The binder, a nanobody, covered a surface of a bacterial cupin 2 conserved barrel domain-containing protein where strands and loops near the N-terminus lie beside a C-terminal helical stretch. All structures here were modeled, so every effect on binding is a prediction, not a measurement.

Target: MAKIGKAAAAQHEEAPGFEGHYGEAGGYTIGFESYSEDQDPAPLFKGLPNDRCQCPHWGVVLKGRLIYRYGDGSQDVIEAGEAYYAPPDHTPVFTAGTEVVEFSPSADLATTMQVVMENLEAMGTSM

Starting binder: EVQLLESGGGEVQPGGSLRLSCAASGFTTNVSLMSWYRQAPGKQREWVSVIDILQYTAYAESVKGRFTISRDNAKNTLYLQMSSLRAEDTAVYYCVRGPFSFGGAVVDDDRYWGQGTLVTVKP

Predicted complex (target, then binder):
């Protein structure tokens, strides 16, 4: 398969303030993500090395802006129309009105997602 | 109308295996997270396993290496393959489907729950 779009062929996720469409190609997970609310996923990374995501990402901001904060205290603010590379040891910050396409090695992403899902279940059961 | 229908429960000897299924119907969109929970007599409900639309999984420590969660997105069906079953695995097992995804924060528990299927591991 040489192309992936948002169309019905993509896997679809949704939650309050978020919509995602995903596919896999060449060992990478490809995500088209739209945020209609500000979101800070940092608490979901608790338990990863340095409590930050270690999966590298490549992508393009289609609308709005995306912020990546790094372990050394630096950050990137990526505006619409810009391509980016987010190296390991980062935390994203999502703002309302943002749309991105992001590429992640699937094996590295699986490690992050396991911890995120464990944290989501723990937060749901404690509330 | 939304329905989650568990099946596959029953009696089994220690060390045995069972495969639970959960058929989801009445949903207009796929949901990112589907989970298994269980409740033993006299105990609180506990999380067992979770899987997302992309097949990423997580397990409670008590079942790691013995239970395998899977899903068939085309059939809207969730599975739990249980092996090396023990007396402490005796419980009602519940299928749970939630609206939350890995891109959003978990705020409220508005997840859908099935009626449960009983698994009994004989002493």
């Amino acid at each position: 398969m040489a192309k992936i779009g948002k169309a019905a062929a993509a896997q679809h996720e949704e939650a309050p303030g978020f919509e995602g469409h995903y596919g896999e190609a060449g060992g990478y997970t490809i995500g088209f993500e739209s945020y209609s609310e500000d979101q800070d996923p940092a608490p979901l990374f608790k338990g990863l090395p340095n409590d930050r995501c270690q999966c590298p990402h490549w992508g393009v901001v289609l609308k709005g802006r995306l912020i990546y904060r790094y372990g050394d205290g630096s950050q990137d603010v990526i505006e619409a129309g810009e391509a980016y590379y987010a190296p390991p040891d980062h935390t994203p910050v999502f703002t309302a009105g943002t749309e991105v396409v992001e590429f992640s090695p699937s094996a590295d992403l699986a490690t992050t997602m396991q911890v995120v899902m464990e944290n989501l279940e723990a937060m749901g059961t404690s509330m | 109308e939304v329905q989650l229908l568990e099946s596959g429960g029953g009696e089994v000897q220690p060390g045995g295996s069972l495969r639970l299924s959960c058929a989801a119907s009445g949903f207009t969109t796929n949901v990112s997270l589907m989970s298994w929970y269980r409740q033993a007599p006299g105990k609180q409900r506990e999380w067992v396993s979770v899987i997302d639309i992309l097949q990423y999984t997580a397990y409670a420590e008590s079942v790691k290496g013995r239970f395998t969660i899977s899903r068939d997105n085309a059939k809207n069906t969730l599975y739990l393959q249980m092996s090396s079953l023990r007396a402490e695995d005796t419980a009602v097992y519940y299928c749970v489907r939630g609206p939350f995804s890995f891109g959003g924060a978990v705020v409220d528990d508005d997840r859908y729950w099935g009626q449960g299927t009983l698994v009994t591991v004989k002493p």

Numbering is sequential along each chain and follows no antibody scheme. All mutations were in the binder, and each variant was compared with the incumbent, the best design up to then.

## Variant 1: V31S, G103R

V31 in CDR1 had no steady partner, and G103 in CDR3 grazed target Q39. V31S with G103R likely made the binder much looser than the incumbent. No reliable pose emerged, and neither mutation could be blamed alone.

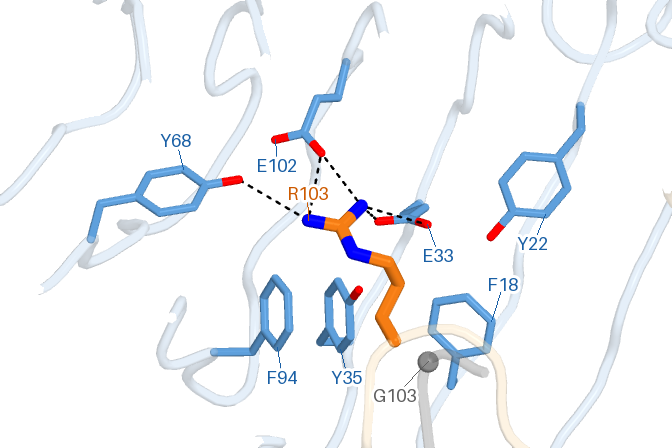
G103R near target F18, Y22 and Y35, with the old residue gray, the new one orange and target residues blue. Each close-up shows one of several predicted models, with close polar atoms joined by dashes; the text follows the consensus of the predictions, so the two can differ.

## Variant 2: V50Y

V50 in CDR2 rested against target M117 and E121. Predicted binding strength for V50Y was far below the incumbent's. The binder could not be placed with confidence, perhaps because tyrosine was too bulky to fit against the helix.

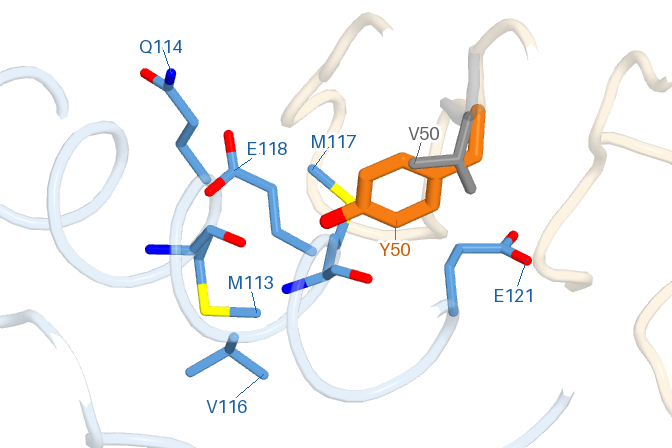
V50Y laid onto the earlier pose, near target M117 and E121.

## Variant 3: I53V, F102P

I53 in CDR2 touched target Q11, and F102 in CDR3 touched target L120. Together, I53V and F102P were predicted to weaken binding greatly. Without a dependable pose, the cause stayed unclear.

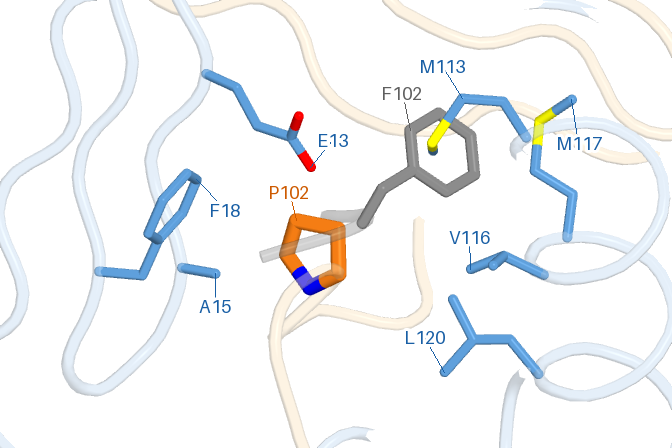
F102P near target M113, M117 and L120.

## Variant 4: V31S, Y56V

V31 lacked a steady contact, whereas Y56 in CDR2 hydrogen-bonded to target T29 and lay against L109, A110 and M113. V31S with Y56V likely left the binder looser than the incumbent. V56 met target A110, M113, Q114 and M117, but the T29 bond disappeared, as did binder N73's bond to target Q11. Losing tyrosine's reach and hydroxyl plausibly mattered, though V31S may have contributed.

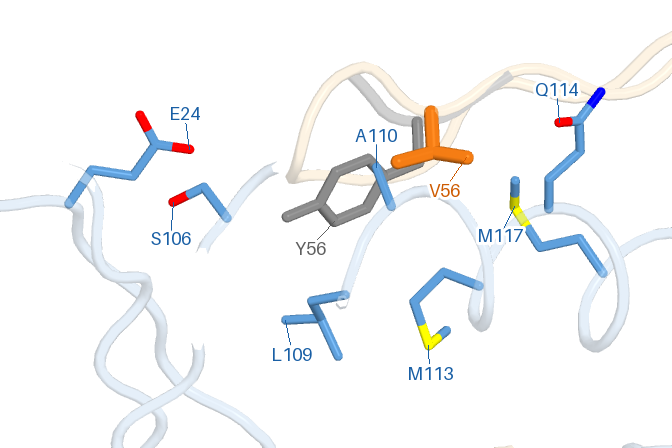
Y56V near target L109, A110 and M113.

## Variant 5: P99D, G103R

In CDR3, P99 brushed target A15 and P16, and G103 brushed target Q39. With P99D and G103R, modeled binding strength seemed higher, and this variant became the incumbent. D99 only skimmed target P16, and R103 target Q39, so the contacts explained neither the gain nor the contrast with variant 1.

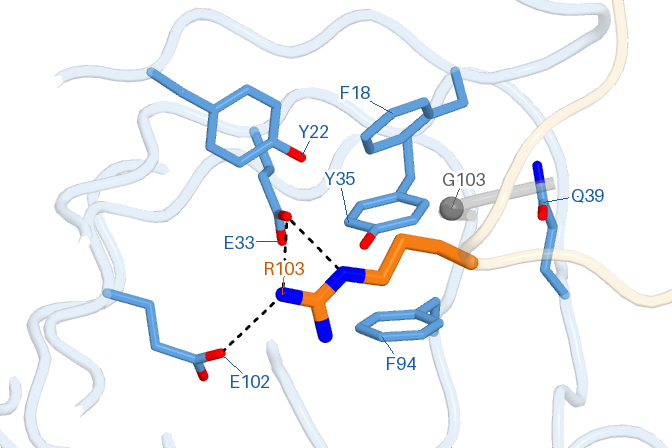
G103R near target F18, Y22 and Q39.

## Variant 6: F102P

F102 now only grazed target L44. F102P was predicted to strengthen binding and was kept. P102 settled against target M113 and M117, while binder R103 gained contact with target Y22. Proline's compact, rigid ring may have helped seat the loop. Its different fate in variant 3 could reflect I53V or the absence of D99 and R103.

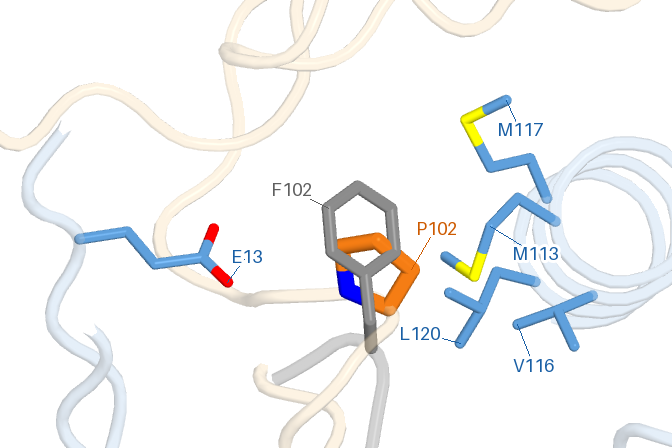
F102P near target M113, V116 and M117.

## Variant 7: R103F

R103 formed a salt bridge with target E13, lay along F18 and Y22, and hydrogen-bonded through its backbone to Y35. R103F likely made the binder looser than the incumbent. F103 touched target F18 and M113 but lost the other partners. Arginine probably suited this site by offering both a charge for the glutamate and a long flank for the aromatic rings.

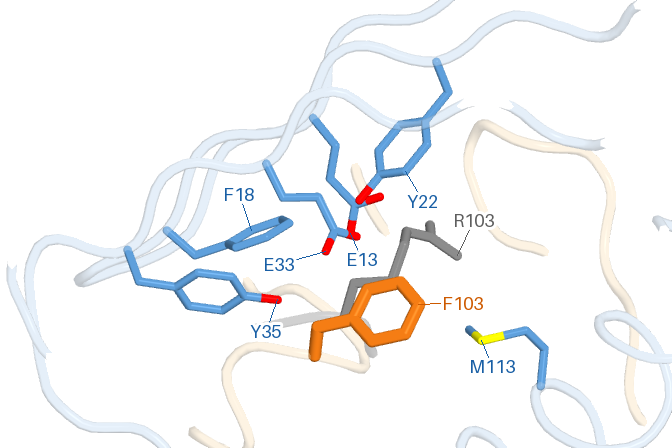
R103F near target E13, F18 and Y22.

## Variant 8: F100V, A105P

In CDR3, F100 leaned on target L120, while A105 touched target P41 and bonded through its backbone to Q39. Computed binding strength rose with F100V and A105P, giving a new incumbent. V100 only skimmed target A15 and P16, and P105 met target G17 and E37. Binder N30 gained a hydrogen bond to target H12's backbone, and binder V106 reached target L44. Proline may have fixed a better-fitting loop shape, but neither mutation was tested alone.

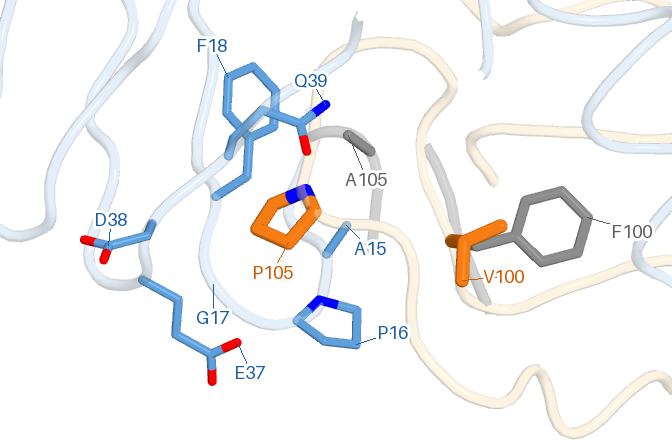
A105P and F100V near target P16, G17 and E37.

## Variant 9: T57V

T57 in CDR2 made glancing contact with target Q114 and M117. T57V was predicted to leave binding about as it was, and the incumbent stayed. Valine kept those light contacts, although binder P105 lost target E37. The threonine hydroxyl apparently contributed little.

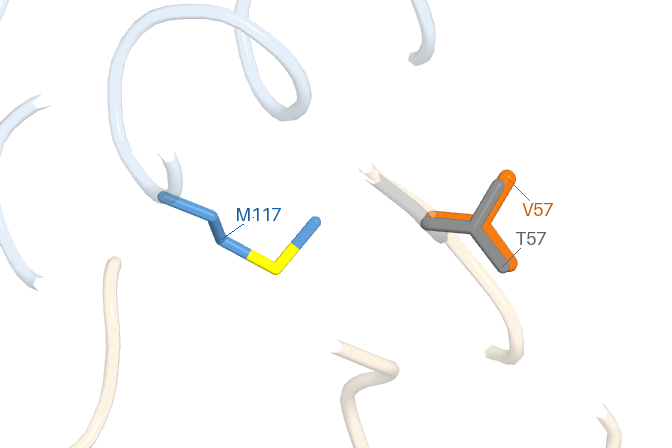
T57V beside target M117.

## Variant 10: N30S

N30 in CDR1 lay against target H12 and hydrogen-bonded to its backbone. N30S likely made the binder far looser than the incumbent. No trustworthy pose remained; serine may have been too short to reach that strand.

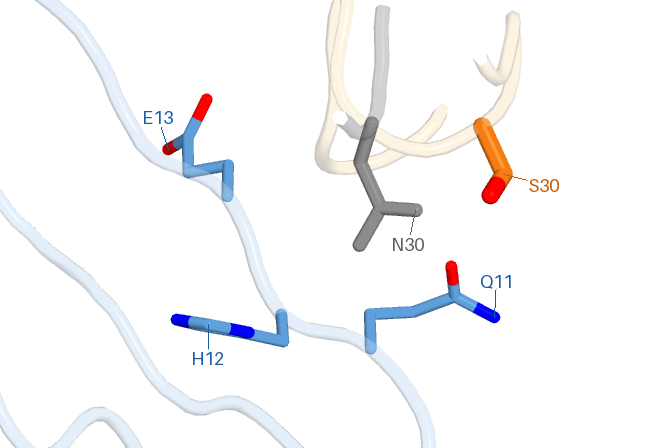
N30S laid onto the earlier pose, near target Q11, H12 and E13.

## Variant 11: R103I, G104S

R103 engaged target E13, F18, Y22 and Y35, and the backbone of neighboring G104 bonded to target Q39. Predicted binding strength with R103I and G104S fell far below the incumbent's. I103 touched target F18 and M113, while S104 touched target F18 and bonded to Q39. The salt bridge vanished, and binder P105 and V106 lost their previous partners, suggesting a cost from both lost charge and a rearranged loop.

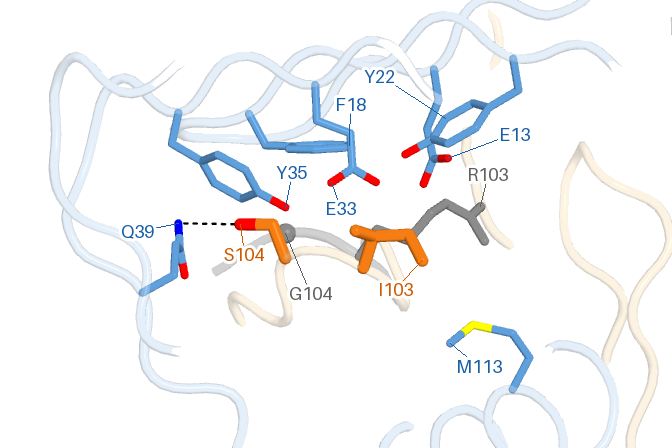
R103I and G104S near target E13, F18 and Q39.

## Variant 12: S101V

S101 in CDR3 hydrogen-bonded to target E13 and touched F18. S101V was predicted to weaken binding sharply. Valine met target E13, A15 and F18 without that bond. Binder R103 lost its salt bridge, G104 lost its bond to target Q39, and binder D52 sat near the like charge of target E13. The serine hydroxyl probably organized this polar network.

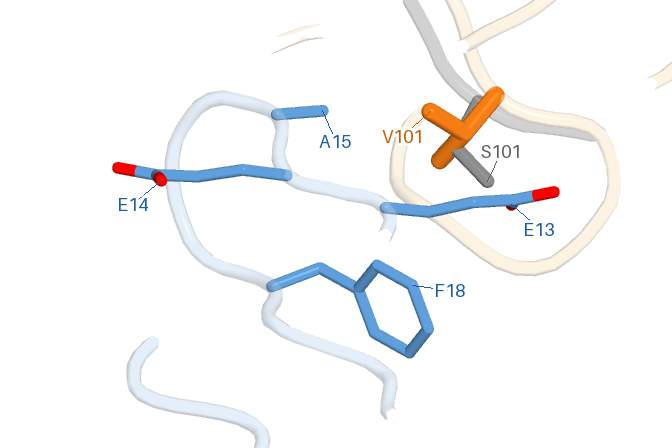
S101V near target E13, A15 and F18.

## Variant 13: N30S, G104L

N30 bonded to target H12's backbone, and G104's backbone to target Q39. N30S with G104L likely produced a much looser binder than the incumbent. The pose was uncertain, as with N30S alone, so leucine's effect could not be judged.

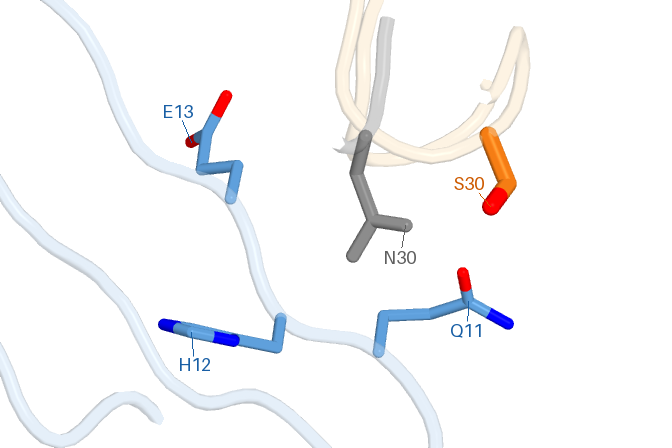
N30S overlaid on the earlier pose, beside target Q11, H12 and E13.

## Variant 14: D99P, P105S

D99 brushed target A15 and P16, and P105 rested on target G17 and E37. Modeled binding strength with D99P and P105S seemed far lower than the incumbent's. P99 had no steady partner, S105 met target Q39, and the binder shifted, gaining some contacts but losing its N30 bond and its contacts from W47 and A58 to target E118 and Q114. Moving a proline may have reshaped CDR3 enough to displace the whole binder.

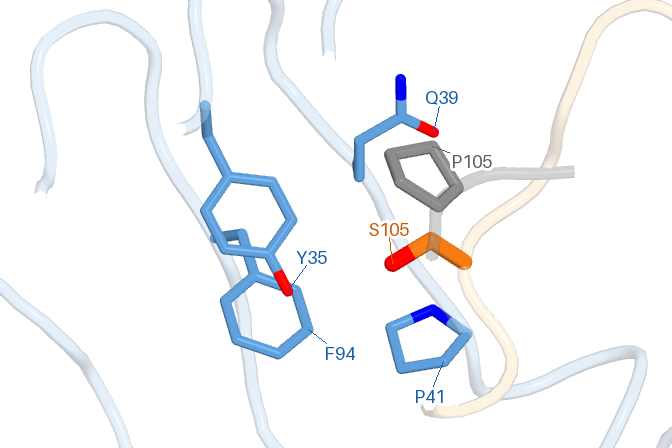
P105S near target Y35, Q39 and P41, with the old binder laid onto the new pose.

## Variant 15: D99I, S101H

D99 lightly touched target A15 and P16, while S101 bonded to target E13 and met F18. D99I with S101H was predicted to weaken binding greatly. No convincing pose emerged. Histidine may have crowded the serine's site, consistent with variant 12, but D99I could also have contributed.

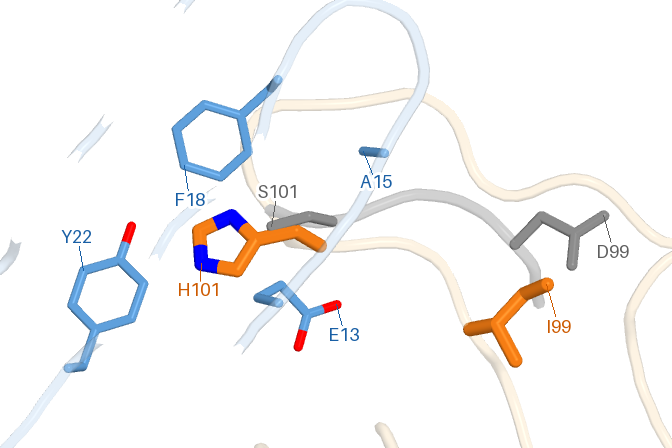
S101H and D99I near target E13, A15 and F18.

## Variant 16: D52M, D99Y

D52 in CDR2 lay against target M117, and D99 grazed target A15 and P16. D52M with D99Y likely made the binder far looser than the incumbent. Both replaced a small acidic side chain with a larger neutral one, but the pose was too uncertain to suggest which mattered.

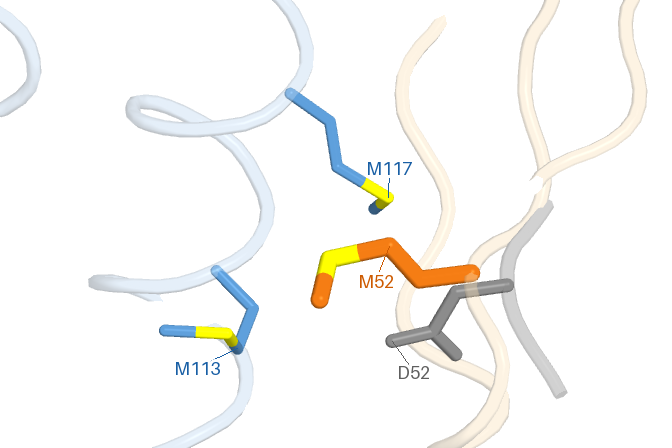
D52M laid onto the earlier pose, near target M113 and M117.

## Final design and the target's preferences

Variant 8 was the best design, carrying P99D, F100V, F102P, G103R and A105P, all in CDR3. It was predicted to bind far better than the start, with a confidently modeled interface.

Final binder: EVQLLESGGGEVQPGGSLRLSCAASGFTTNVSLMSWYRQAPGKQREWVSVIDILQYTAYAESVKGRFTISRDNAKNTLYLQMSSLRAEDTAVYYCVRGDVSPRGPVVDDDRYWGQGTLVTVKP

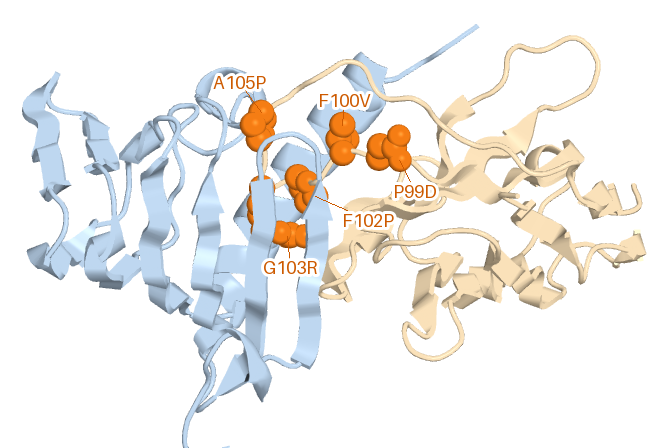
The final complex, with the target pale blue, the binder pale orange and side chains that differ from the start as orange spheres.

Along the target's strands, the predictions favored precisely placed polar groups: binder N30 for the backbone of target H12, small hydroxyl side chains at S32 and S101 for target E13, and R103 to pair with that glutamate while lying along target F18 and Y22.

On the helical side, they favored binder L33, V50 and P102 as nonpolar cover for target M117, and Y56 spanning from the helix to target T29. Binder S35, Y37 and R111 supplied polar partners for target E121, though none was varied. Against the target's loops, the favored design placed G104, P105, V106 and V107.

The predictions argued against a bulky ring at binder position 50, shortening N30, and nonpolar replacements for S101 or R103. Evidence for keeping D52, Y56, D99, G104 and P105 was weaker, since these changed only in pairs.